Interviewer: What is the target, and where is its site?

Designer: It is a bacterial DUF4286 domain-containing protein, and the site spans a helical surface and a neighbouring strand. The complexes discussed here are models, and every binding outcome is predicted from them rather than measured.

Interviewer: The target sequence is: MILYNVTVSIDASIEENWLNWMRQKHINDVLNTGCFKEARLSRVNGEEEGGVTYAITYFAPTVDLYEEYQKEHAIVLQQEHTELFGGKFAAFRTILNVIEEFKR

The starting binder, a nanobody numbered sequentially along its chain, is: QWQLVESGGGLVQAGGSLRLSCTASGFDFSEYNVGWYRQTAGNEREWVALINPFGKTAYADSVKGRFTISRDNAKNTVYLQMNSLKPEDTAVYYCTADNNQIGAPQEIYWGQGTPVTVSS

How does K56L+I102P+A104R+Q106E fare?

Designer: In binder loop CDR2, K56 forms a salt bridge with target E72. In CDR3, I102 rests against target R93, T94 and I95, A104 grazes target A91 and F92, and Q106 hydrogen-bonds to target A91 and R93. The variant is far inferior by the score. No reliable pose emerges, and no single mutation can be blamed.

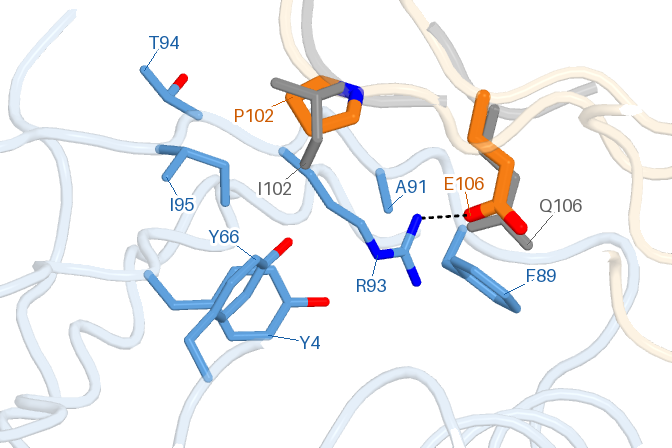
I102P and Q106E are shown with old side chains gray, new ones orange, and target residues, including A91, R93 and I95, blue. Each close-up shows one of several predicted models, with close polar atoms joined by dashes; the text counts only contacts that most of the models share.

Interviewer: What about F54Y?

Designer: F54 in CDR2 leans on target K71. The predicted effect is positive, making this the current lead. Tyrosine keeps that contact, so the contacts leave the gain unexplained.

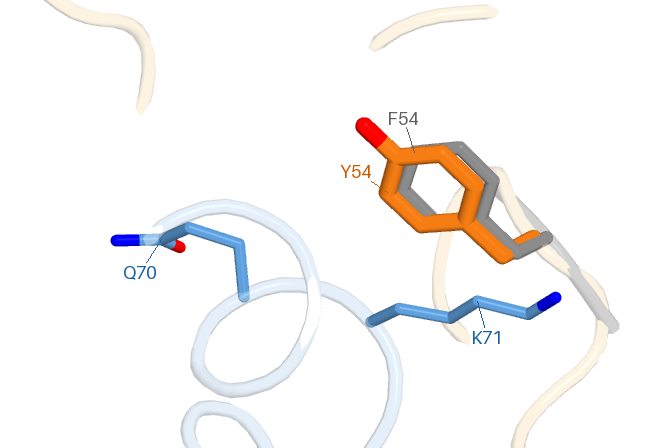
F54Y is shown with target Q70 and K71.

Interviewer: And A104R alone?

Designer: A104 only brushes target A91 and F92. The predicted effect is about neutral, so alanine stays. Arginine skims those residues and target R93, apparently adding little.

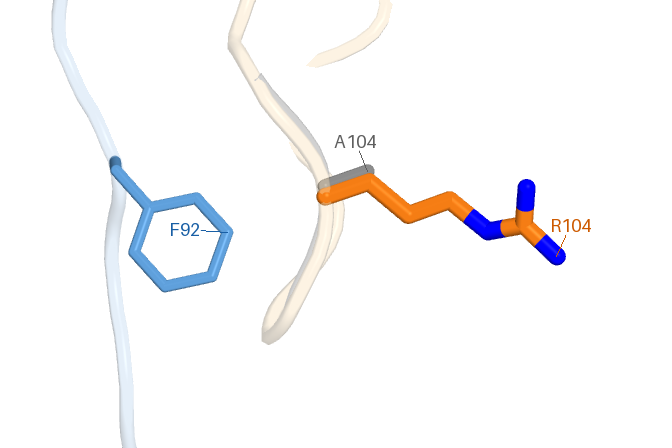
A104R appears with target F92.

Interviewer: What does N52W do?

Designer: N52 in CDR2 hydrogen-bonds to the backbone of target K71 and meets target I75. The predicted effect is strongly negative. The pose becomes uncertain, perhaps because tryptophan is too bulky to reproduce that close polar contact.

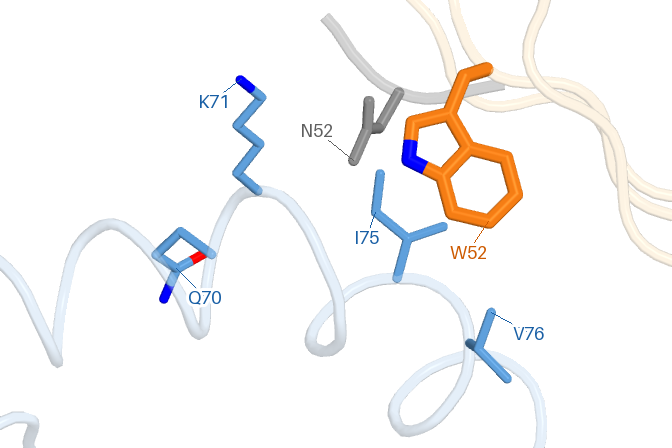
N52W is drawn with target K71, I75 and V76.

Interviewer: And N52P?

Designer: It replaces the same asparagine against target K71 and I75, and is inferior by the score. Proline just grazes I75, and binder K56 loses its salt bridge, although contacts with target I75 and E83 appear elsewhere. Proline's inability to donate a hydrogen bond probably contributes.

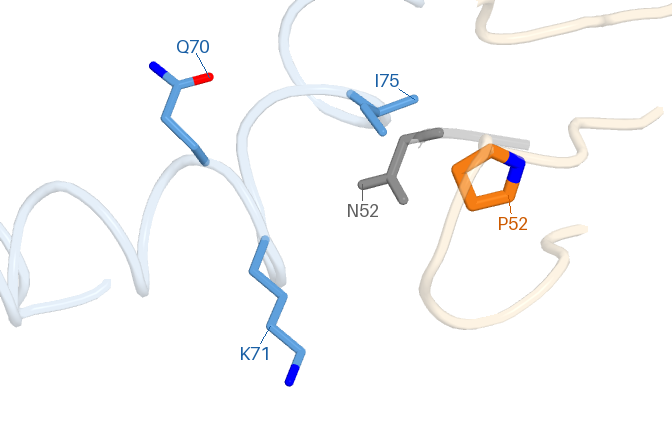
N52P appears with target K71 and I75.

Interviewer: What happens with V34M+D98L+I102P+A104R?

Designer: V34 in CDR1 and D98 in CDR3 lack steady target contacts. I102 lies along target R93 to I95, and A104 brushes target A91 and F92. Superior by the score, this variant becomes the current lead. P102 retains target T94 and I95, R104 skims target F92, and binder N100 loses its contacts with target R93. M34 and L98 still make no lasting contact. The contacts don't explain the gain, though loop shape might.

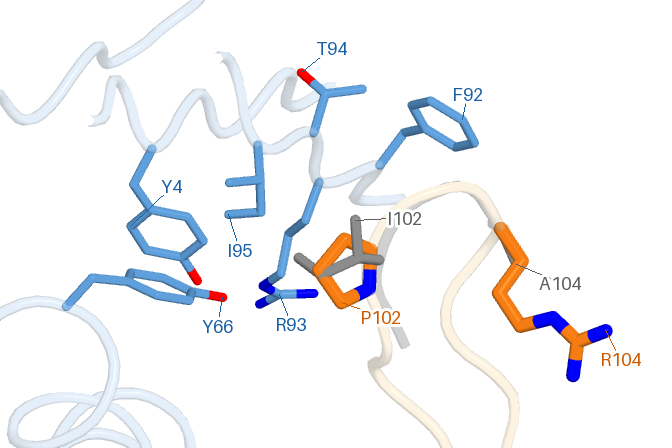
I102P and A104R are shown with target F92, R93, T94 and I95.

Interviewer: How about K56F+A58I+G103Y+E107K?

Designer: K56 pairs with target E72, A58 grazes target V76, G103 bonds backbone to backbone with target R93, and E107 has no steady partner. The predicted effect is large and negative. Without a dependable pose, a lost charge pair or crowding at the strand are only possible explanations.

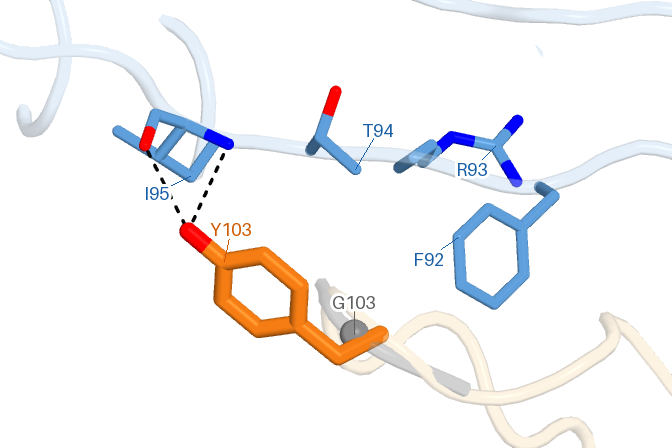
G103Y is drawn with target F92 through I95.

Interviewer: And N52K+P102L+G103M+Q106I?

Designer: N52 hydrogen-bonds to target K71, P102 touches target T94 and I95, and G103 and Q106 both hydrogen-bond to target R93. By the score, this is far inferior to the current lead. It cannot be placed reliably, possibly because both loops are disturbed at once.

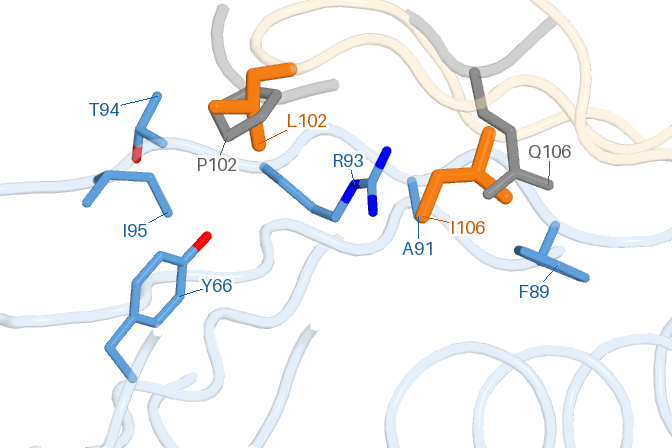
P102L and Q106I appear with target A91, R93 and I95.

Interviewer: What comes of K56H?

Designer: K56 supplies the salt bridge to target E72. The predicted effect is sharply negative. Histidine contacts target K71 and E72 and hydrogen-bonds to the K71 backbone, but being mostly uncharged, it probably cannot replace lysine's attraction to glutamate.

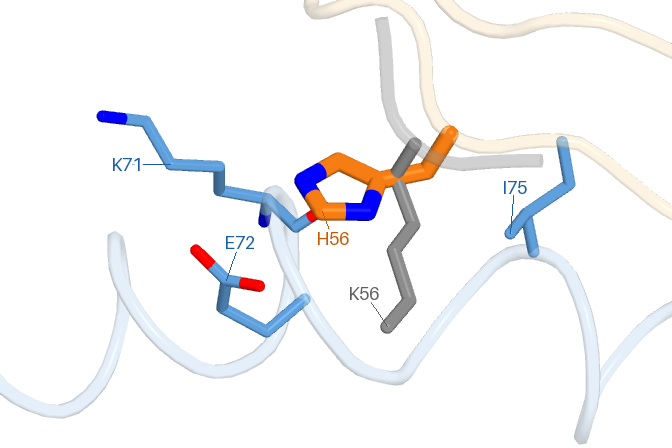
K56H is shown with target K71, E72 and I75.

Interviewer: And G103K?

Designer: G103 pairs its backbone with that of target R93. The variant is inferior by the score. That bond survives, but binder P105 loses its packing against target F92, suggesting that a side chain here shifts the loop.

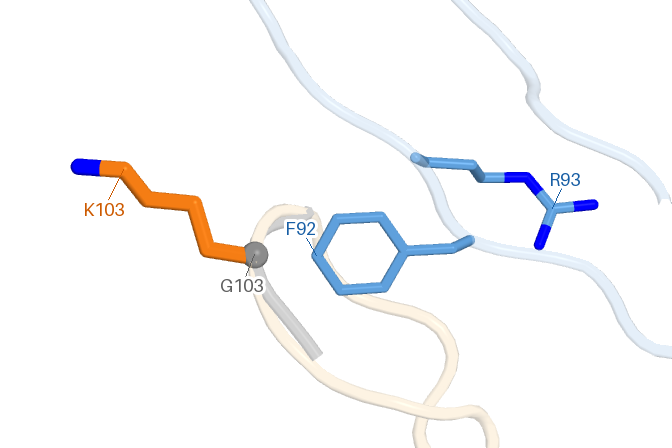
G103K is drawn with target F92 and R93.

Interviewer: What about A58I by itself?

Designer: A58 in CDR2 hardly reaches target V76. The predicted effect is positive, and the mutation joins the current lead. Isoleucine nestles against target I75, V76 and Q79, while binder N52 and N100 regain packing with target I75 and R93, respectively. The larger hydrophobic side chain probably fills space that alanine leaves open. Its earlier appearance in a losing group shows how companions can hide a useful mutation.

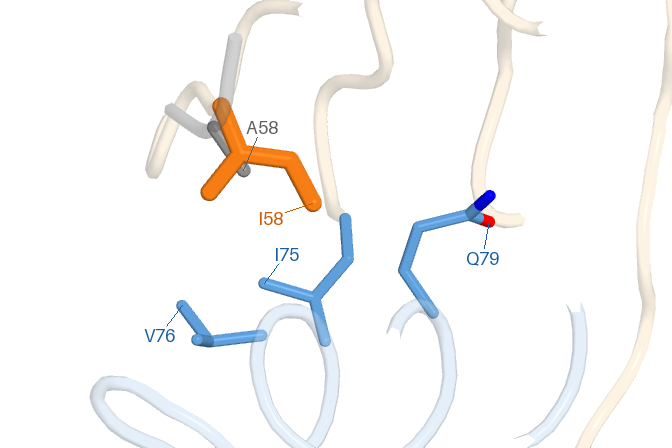
A58I appears with target I75, V76 and Q79.

Interviewer: How does Y54H+N100Q+P102R compare?

Designer: Y54 leans on target K71, N100 hydrogen-bonds to target Q78 and touches target R93, and P102 covers target T94 and I95. The predicted effect is negative. H54 and Q100 keep the K71 and Q78 contacts, and R102 adds a hydrogen bond to target Y66. Packing against R93 and T94 is lost, which may outweigh that addition.

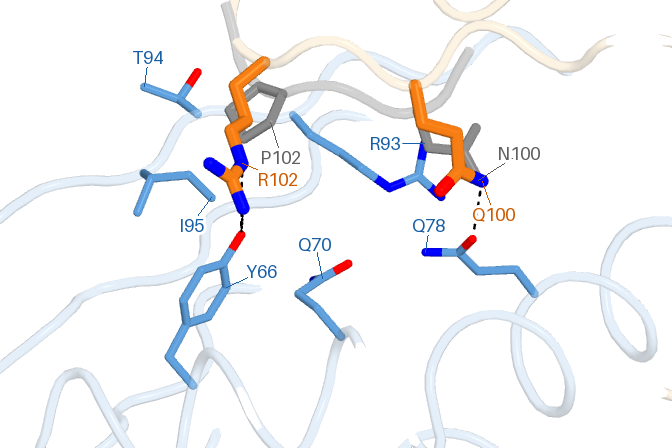
P102R and N100Q are shown with target Y66, Q78, R93 and I95.

Interviewer: And N33F+N100D+P102S?

Designer: N33 in CDR1 sits against target I75, N100 engages target Q78 and R93, and P102 meets target T94 and I95. This variant is far inferior by the score. No trustworthy pose results, so the cause stays open, though serine may loosen the loop.

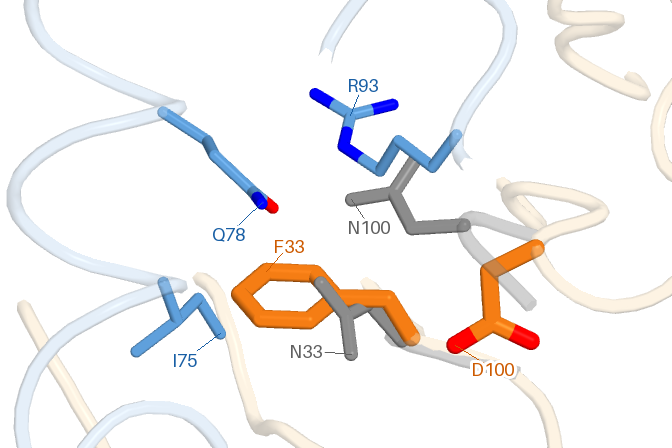
N100D and N33F are shown with target I75, Q78 and R93, with the variant laid onto the earlier design's pose.

Interviewer: What does P105I change?

Designer: P105 in CDR3 rests on target F92. The variant is roughly level by the score, so proline stays. Isoleucine only brushes target A91 and F92, and binder N100 loses its packing with target R93, suggesting some tolerance here.

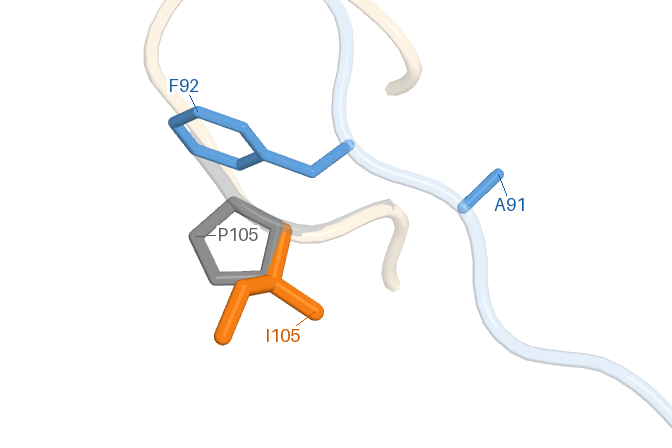
P105I appears with target A91 and F92.

Interviewer: What about N100Q+P102W+P105L+Q106V?

Designer: N100 contacts target Q78 and R93, P102 target T94 and I95, and P105 target F92, while Q106 hydrogen-bonds to target A91 and R93. Together, their predicted effect is negative. The new residues retain the I95, F92 and A91 contacts, but the hydrogen bonds to Q78 and R93 disappear, plausibly costing more than hydrophobic bulk repays.

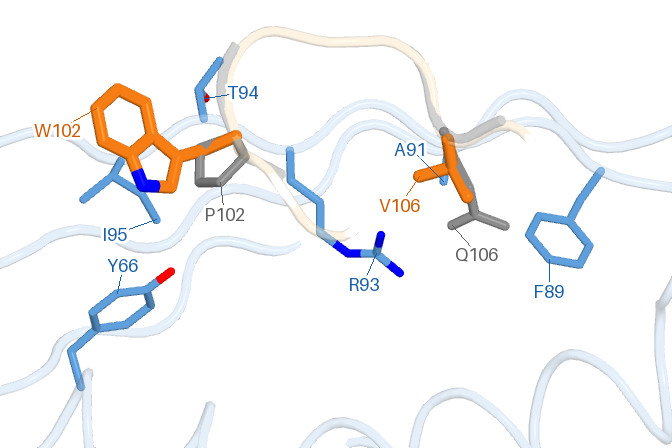
P102W and Q106V are drawn with target A91, R93 and I95.

Interviewer: And N33D+N99D+Q106E?

Designer: N33 touches target I75, N99 in CDR3 has no steady partner, and Q106 bonds to target A91 and R93. The variant is superior by the score and becomes the current lead. E106 keeps the A91 backbone bond and forms a salt bridge with R93. D33 grazes target I75 and Q78, D99 makes no lasting contact, and binder W47 and N100 lose packing with target E83 and R93, respectively. The new charge pair is a likely contributor, but no variant isolates it.

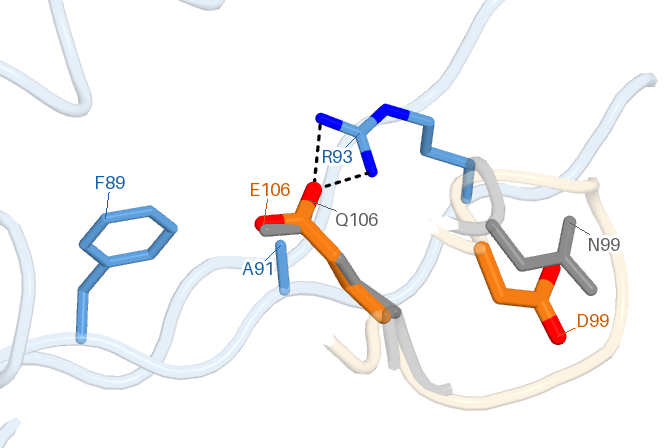
Q106E and N99D appear with target F89, A91 and R93.

Interviewer: How does D33Y+K56Q+P102W+E106M fare?

Designer: D33 skims target I75 and Q78, and K56 now only brushes target K71, E72 and I75. P102 meets target I95, and E106 holds target A91 and R93. The predicted effect is strongly negative. No credible pose remains. Removing the R93 salt bridge may matter, but so may the other mutations.

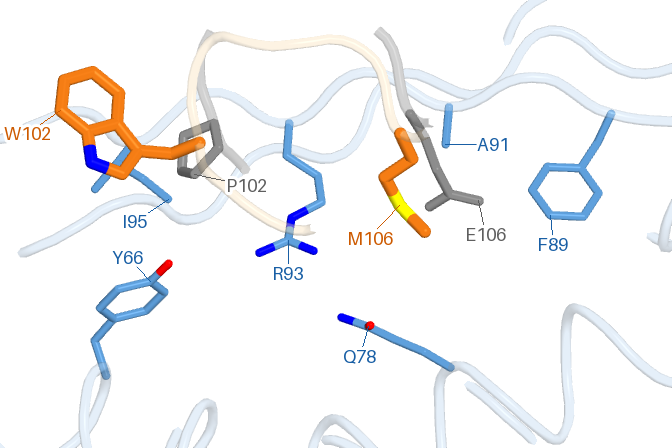
E106M and P102W are shown with target A91, R93 and I95.

Interviewer: Which design is best overall?

Designer: The one carrying N33D+V34M+F54Y+A58I+D98L+N99D+I102P+A104R+Q106E. It is far superior to the start by the score, and its interface is modelled with confidence.

Its sequence is: QWQLVESGGGLVQAGGSLRLSCTASGFDFSEYDMGWYRQTAGNEREWVALINPYGKTIYADSVKGRFTISRDNAKNTVYLQMNSLKPEDTAVYYCTALDNQPGRPEEIYWGQGTPVTVSS

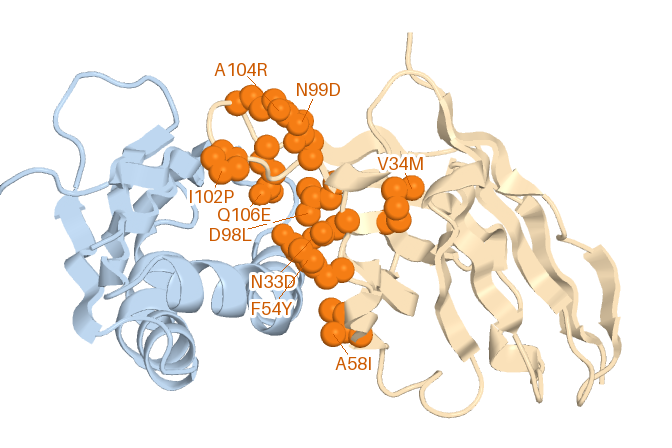
The whole final complex shows the target in pale blue and the binder in pale orange, with side chains that differ from the start as orange spheres.

Interviewer: What does this target want from a binder?

Designer: On the helical surface, the predictions favor hydrophobic cover for target I75, V76 and Q79, supplied by binder I58, L50 and framework W47. At target K71, they favor binder Y54 for packing and the small amide of N52 for a backbone hydrogen bond. Y54 and I58 are the gains supported by single mutations.

Along the strand, they favor backbone pairing of binder G103 with target R93 and binder E106 with target A91, with the glutamate also meeting R93's positive charge. Binder P102 and P105 cover target I95 and F92, and binder N100 hydrogen-bonds to target Q78. Position 105 tolerates isoleucine, while the preferences at 100, 102 and 106 rest on grouped mutations.

In the binder, the predictions argue against tryptophan or proline at 52, lysine at 103, and combinations that put a hydrophobic residue at 106. They also favor keeping K56: its salt bridge is absent from the final model, yet every variant replacing it is far inferior by the score.